Minibinder design against a Tsukamurella sensory transduction regulator

The starting design is a 69-residue minibinder with four helices, modelled against a sensory transduction regulator from Tsukamurella. All structures and binding effects here are inferred by computation, not observed in experiments.

Target sequence: MSDPGARFDVLRRRLESALGTVVPLRRDGEGTIRIEFGEAPASVQVYELTDGIDVYAVTQVIALDLPLTDQLVSDVEAAGESVQFGTLRLMRREVSADLVLQYTFPASELGGDALRDFVAFLLSQGLNARKRLVA

Starting binder sequence: SKKEEIKKLAIEAFRMLKELGASLKEVKKYLKKNSDNKTGSFINFFVYYFYNKGYSVEEIEKEIEKWLQ

This is the structural model for those sequences.
Amino acid sequence: MSDPGARFDVLRRRLESALGTVVPLRRDGEGTIRIEFGEAPASVQVYELTDGIDVYAVTQVIALDLPLTDQLVSDVEAAGESVQFGTLRLMRREVSADLVLQYTFPASELGGDALRDFVAFLLSQGLNARKRLVA
Amino acid sequence: SKKEEIKKLAIEAFRMLKELGASLKEVKKYLKKNSDNKTGSFINFFVYYFYNKGYSVEEIEKEIEKWLQ
Repeated sequence: MSDPGARFDVLRRRLESALGTVVPLRRDGEGTIRIEFGEAPASVQVYELTDGIDVYAVTQVIALDLPLTDQLVSDVEAAGESVQFGTLRLMRREVSADLVLQYTFPASELGGDALRDFVAFLLSQGLNARKRLVA
Repeated sequence: SKKEEIKKLAIEAFRMLKELGASLKEVKKYLKKNSDNKTGSFINFFVYYFYNKGYSVEEIEKEIEKWLQ
């Protein structure tokens, strides 16, 4: 059940306002913000991490349905060392994996331009990781 | 409390970068060992956001208190 609180909706609108002029975005039926960003789209959820600390939690889909090999695991570990913000994760299945970049950051202290620039930087980091790992 | 745990880890991770010359990899490994994924990602934000702005350890301690009242 999504949180219907006005507080989270304010934070969602701030993110949409900050990014909507530079990338296509929409909300899904559960309140998750979906961002188009080249070949590596992202989703953003807003929630309370703890004790009144609200966060944006971003999951960027770097690649889907990759063959799960020891080389892939090694390559993802190596690429992860150069990722300044967030974590590259393999979401493993038996013979395949999805590759995502996940990051969480404070929702309340960044202004509109800083928020836009920070999120754009994070999403660009994800596209760079895709180019490195899927090319 | 969870807030105090976050404050402590953020300051320790920042000190690793600022005072001890730790690499990005070493700080991420420290956070992975000492926090869950969501909390570690949140702390990583403070560490690198303020590190890139040139903050001192004293300055980030004040900012962390402010952001995490």

Helix 3 forms the center of the interface. Binder F42 rests against target L49, I53, V55, F105 and P106, binder F45 meets target F105, P106 and F118, and binder S41 hydrogen bonds to the backbone of target T104. On one flank, binder K2 and K3 in helix 1 reach target T50 and D51. On the other, helix 2 lies along target E81 to G86. Helix 4 places binder W67 against target P106 and E109, and binder L68 against target I53. This design is the first baseline, and all mutations are in the binder.

Trial 1. In terms of predicted binding, F to I at position 46 with N to I at position 52 is a step backward from the baseline. In helix 3, binder F46 leans on target P106 and binder N52 hydrogen bonds to target Q84. An isoleucine side chain cannot make that bond, a possible cost, but the variant has no reliable placement to inspect.

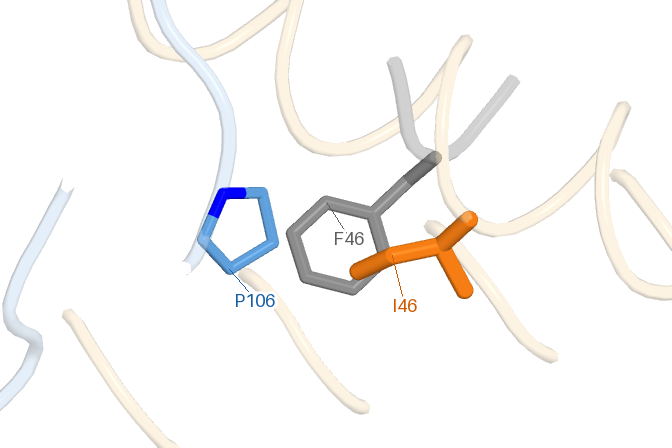
F to I at position 46 near target P106, with the old side chain gray, the new one orange and the target blue. The close-ups each come from a single predicted structure, whose polar contacts are dashed; only those that persist from model to model count as bonds in the text.

Trial 2. Should the binder carry K to R at position 3 and F to H at position 45, its affinity is predicted to fall. The binding mode becomes uncertain. Arginine preserves the charge beside target D51, whereas histidine brings a polar ring to nonpolar target F105, P106 and F118, making it the likelier liability.

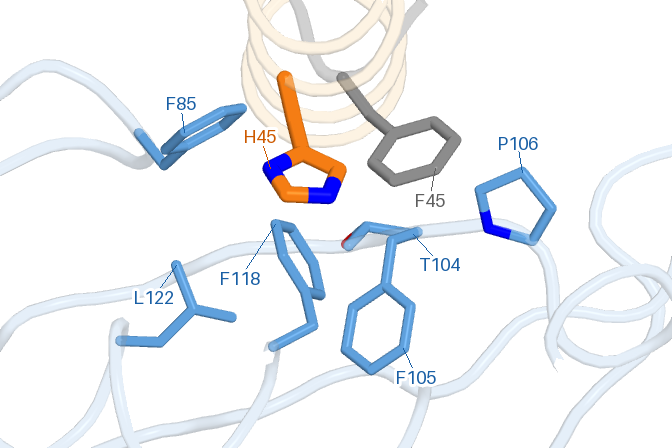
F to H at position 45, overlaid on the baseline pose, near target F105, P106 and F118.

Trial 3. When K to A at position 38, S to A at position 41, N to A at position 44 and W to F at position 67 are introduced, the modelled complex is weaker. The mutations trim side chains that touch target Y47, T104, P106 and E109. The combined loss of surface and polar groups may matter, though the new contacts are unresolved.

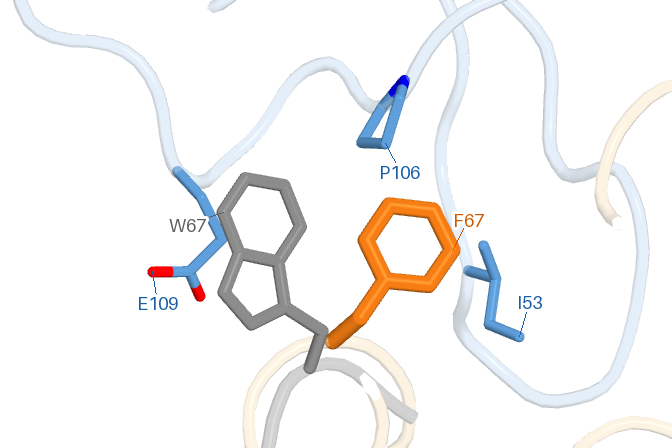
W to F at position 67, overlaid on the baseline pose, near target I53, P106 and E109.

Trial 4. For computed binding, K to N at position 2, L to A at position 24, F to L at position 45 and L to V at position 68 together are a setback. Side chains shrink on both flanks and in the center, where leucine offers no ring to target F105 and F118. Thinner packing is a plausible cause, without a dependable structure to confirm it.

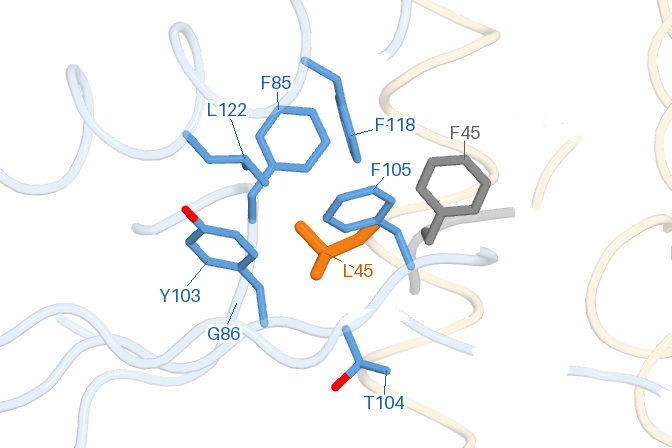
F to L at position 45 near target F85, Y103, F105 and F118.

Trial 5. Should the binder carry A to S at position 22 and F to L at position 46, its affinity is expected to rise. Binder position 22, in a loop, has no lasting target contact, and binder L46 keeps the nonpolar contact with target P106. Binder S41 gains packing against target Y103, while binder L24 and Y48 lose theirs with target Q84, as does binder K25 with target E81. The smaller leucine may let helix 3 settle differently. Both mutations enter the baseline.

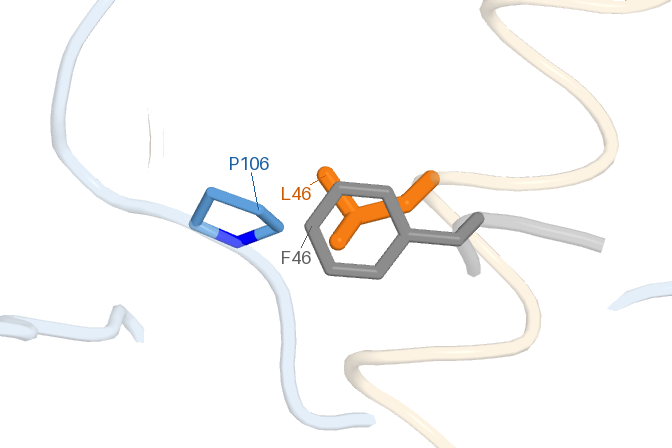
F to L at position 46 beside target P106.

Trial 6. When I to E at position 6, S to W at position 41, Y to W at position 48 and K to H at position 66 are introduced, the predicted complex is far weaker. Binder S41 sits close against target Y103 and T104, where tryptophan probably lacks room. Binder E6 also brings charge near nonpolar target L49 and I53. No trustworthy pose emerges to separate these effects.

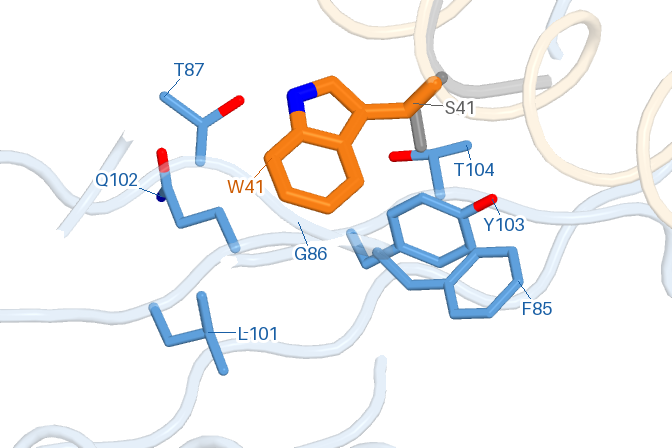
S to W at position 41, overlaid on the baseline pose, near target Q102, Y103 and T104.

Trial 7. In terms of modelled binding, K to L at position 28 with Y to F at position 48 is a step backward. Binder F48 still meets target F85, but binder L28 loses the hydrogen bonds lysine makes to the backbone of target V83 and G86. That loss is the likelier cause, since leucine has no donor for this loop's carbonyls.

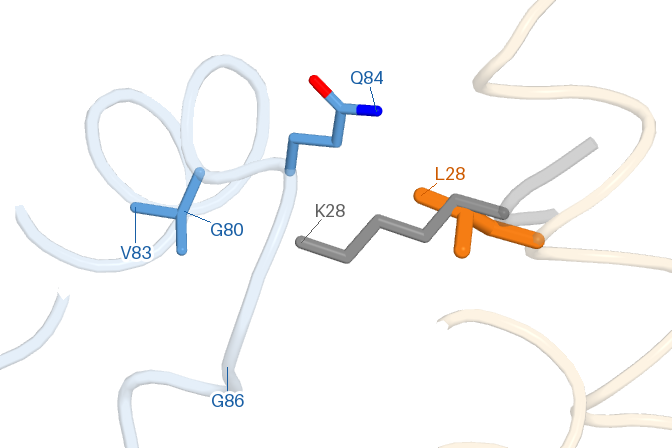
K to L at position 28 near target V83, Q84 and G86.

Trial 8. With I to M at position 6 and K to V at position 38, affinity is predicted to fall. Binder M6 rests on target T50, which isoleucine only grazes, and binder position 38 trades target Y47 for target L49 and T104. Both new side chains find partners, so the contacts do not explain the decline.

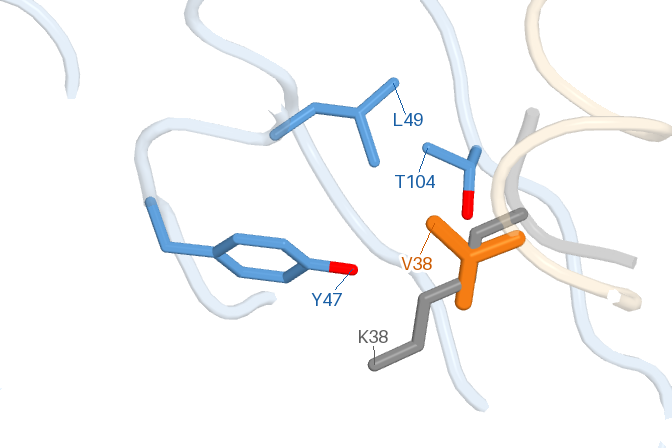
K to V at position 38 near target Y47, L49 and T104.

Trial 9. When K to D at position 28, K to H at position 38, F to I at position 45 and W to H at position 67 are introduced, the computed complex is much weaker. Its geometry is uncertain. Baseline F45 spans target Y103, F105, P106, L110 and F118, a surface isoleucine probably cannot cover. Binder D28 also turns a negative charge toward the target loop's carbonyls.

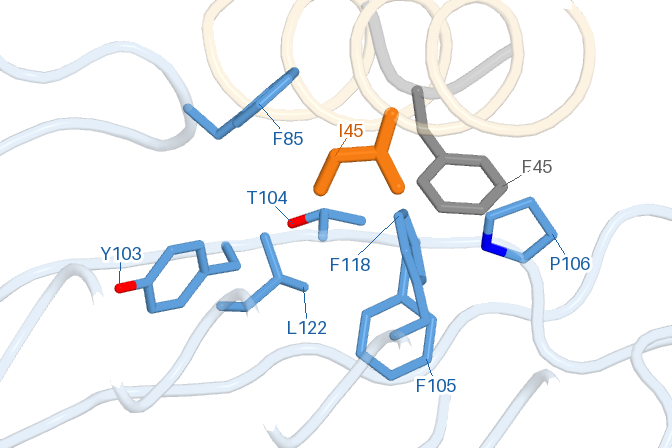
F to I at position 45 near target Y103, F105, P106 and F118.

Trial 10. For predicted binding, K to R at position 3, N to R at position 44, F to W at position 45 and Q to D at position 69 together are a large step backward. Binder N44 hydrogen bonds to target Y103, right beside binder F45. Enlarging both neighbors may crowd the center, although the variant cannot be placed reliably.

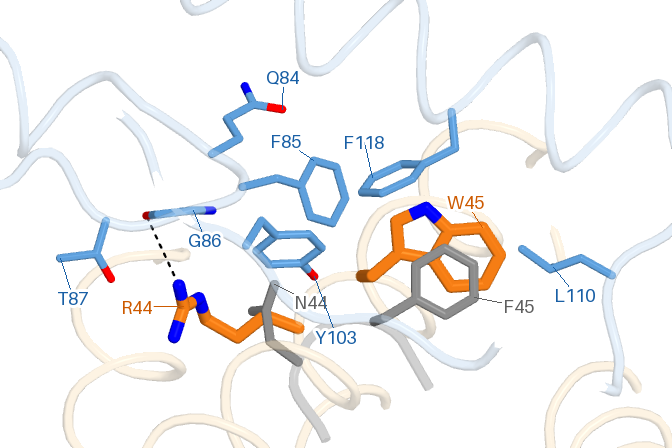
F to W at position 45 and N to R at position 44 near target F85, Y103 and F118.

Trial 11. Should the binder carry K to E at position 66 and W to L at position 67, its affinity is expected to drop. In helix 4, position 67 exchanges target P106, E109 and L110 for target I53, which binder K3 stops touching. Binder position 66 turns negative near target E109, so repulsion may contribute, but neither mutation is tested alone.

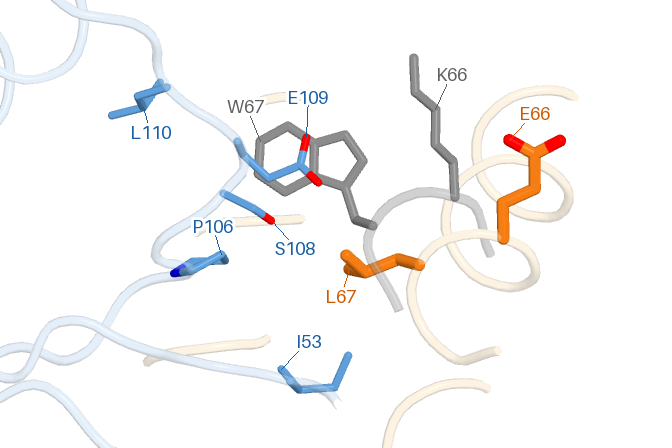
W to L at position 67 and K to E at position 66 near target I53, P106 and E109.

Trial 12. When K to H at position 2, L to K at position 24, Y to K at position 49 and L to Q at position 68 are introduced, the modelled complex is far weaker. No clear binding mode remains. Binder Y49 and L68 cover target L110 and I53 respectively, and charged or polar replacements probably suit those hydrophobic partners poorly.

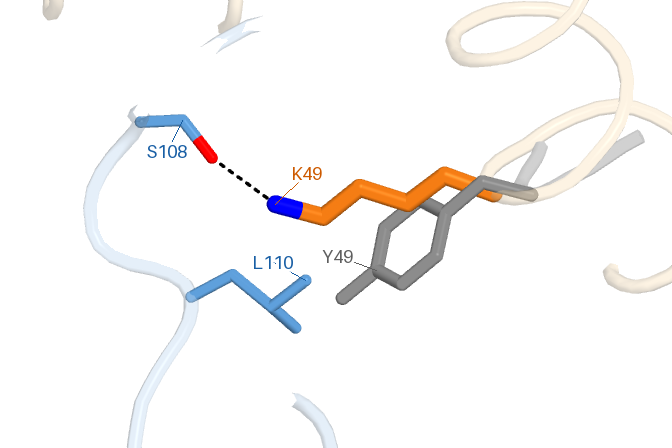
Y to K at position 49 near target S108 and L110.

Trial 13. In terms of predicted binding, K to R at position 7, S to G at position 41, N to Q at position 44 and Y to F at position 48 bring neither clear gain nor loss. Binder G41 gives up serine's hydrogen bond to target T104, and binder F42 loses its backbone bond there. Binder Q44 bonds to the backbone of target V83, Q84 and G86 instead of target Y103, while binder F48 and L24 gain packing with target Q84. Gains at the loop may offset losses along the strand. The baseline stays.

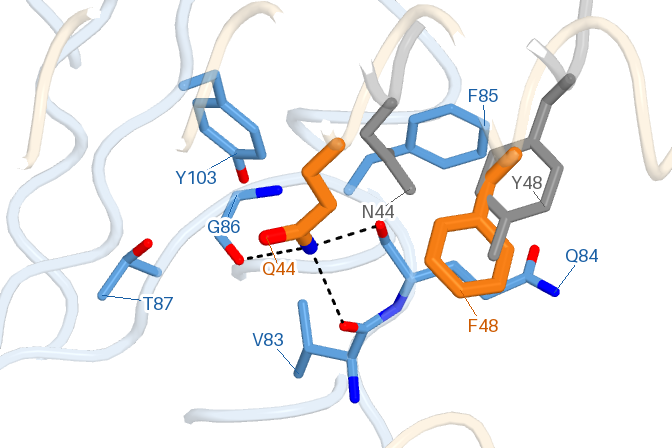
N to Q at position 44 and Y to F at position 48 near target Q84, F85 and Y103.

Trial 14. Should the binder carry K to A at position 38, N to D at position 44, I to F at position 60 and W to L at position 67, its affinity is predicted to rise. Binder A38 touches target T104 instead of Y47, and binder D44 keeps the hydrogen bond to target Y103. Binder F60 makes no sustained target contact, and binder L67 only brushes the surface. Target E109 now packs against binder F45 and forms a backbone hydrogen bond with binder Y49, suggesting a closer fit of that loop to helix 3. All four mutations join the baseline, with none individually credited.

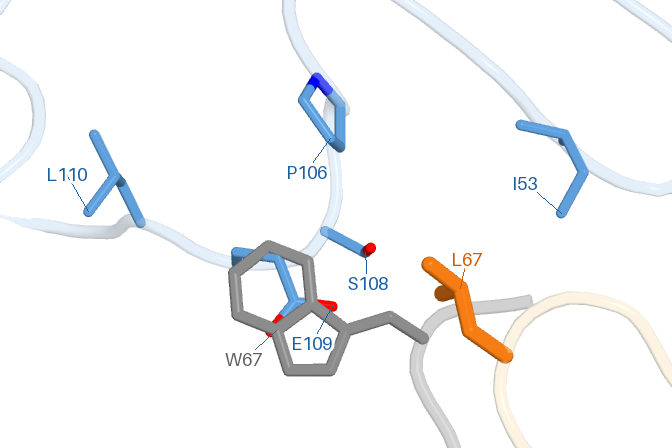
W to L at position 67 near target I53, S108 and E109.

Trial 15. When F to E at position 45 and Y to F at position 49 are introduced, the computed complex is far weaker. Glutamate would bury a charge against target F105 and F118, and binder F49 lacks the hydroxyl for bonding to the backbone of target E109. The buried charge seems the greater cost, though the pose is unresolved.

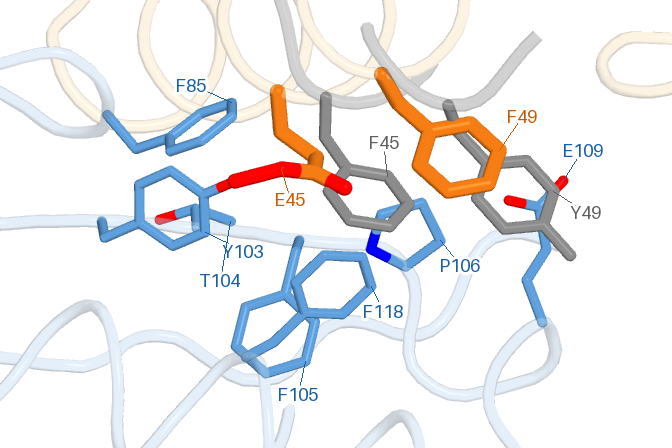
F to E at position 45 and Y to F at position 49 near target F105, E109 and F118.

Trial 16. In terms of modelled binding, K to Q at position 25 with E to K at position 63 is an improvement over the baseline. Binder position 25 loses its salt bridge to target E81, while binder K63 comes just within reach of target E109. Reversing the charge near that acidic residue may help, but such light contact explains little. Both mutations are carried forward.

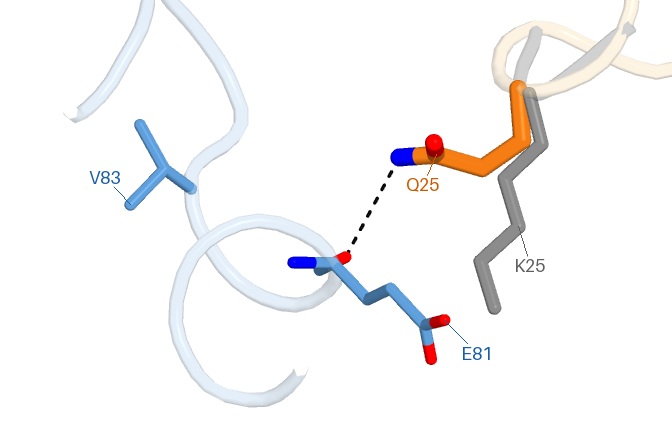
K to Q at position 25 near target E81 and V83.

Trial 17. Should the binder carry L to F at position 24 and K to E at position 33, its affinity is expected to hold about steady. In helix 2, binder F24 only skims target Q84, and position 33 has no persistent target contact before or after. Both appear peripheral, and neither mutation is kept.

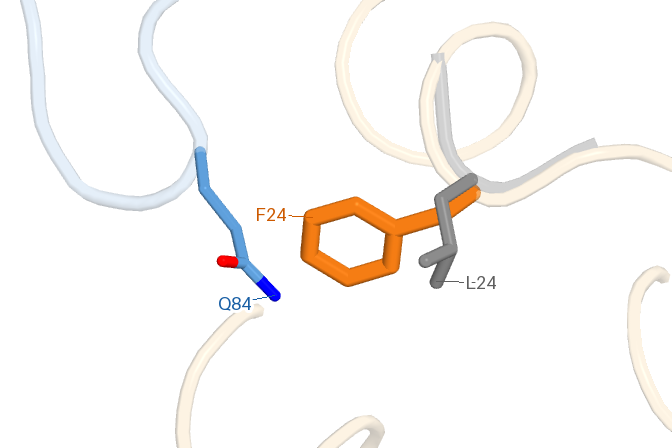
L to F at position 24 beside target Q84.

The best design is the baseline set in trial 16, combining the mutations of trials 5, 14 and 16. It is predicted to bind far better than the start, with a confidently modelled interface.

Final binder sequence: SKKEEIKKLAIEAFRMLKELGSSLQEVKKYLKKNSDNATGSFIDFLVYYFYNKGYSVEEFEKKIEKLLQ

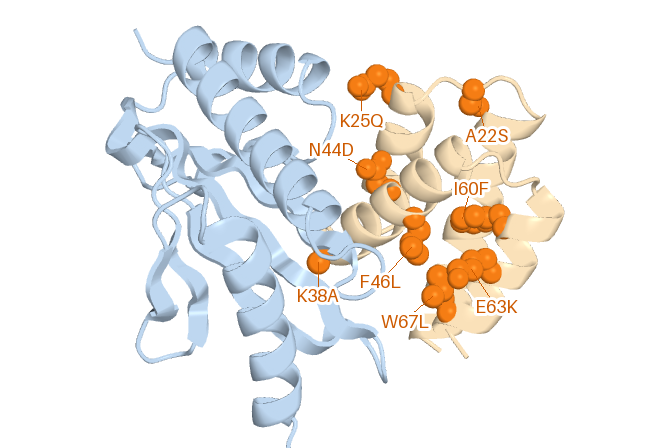
The final complex, with the target pale blue, the binder pale orange and side chains that differ from the start as orange spheres.

The predictions favor a helix laid along target Y103 to P106, with phenylalanines at binder positions 42 and 45. The first covers target L49, I53 and V55, and the second meets target Y103, F105 and F118. Around them, the favored design keeps hydrophobic surface: binder L46 on target P106, binder Y48 on target F85, binder Y49 on target L110 and binder L68 on target I53.

The favored polar contacts are a small binder S41 at the backbone of target T104, binder D44 at target Y103, and binder N37 at target T87 and Q102. On the flanks, binder K3 and K28 donate hydrogen bonds to the target backbone at D51 and around V83. Smaller side chains are tolerated at binder positions 38 and 67 in some combinations.

The predictions argue against replacing binder F45, adding bulk at binder position 41, removing the donor at 28, putting charged or strongly polar groups at 49 and 68, and possibly adding negative charge near target E109. Each caution is an inference from mutations made in groups.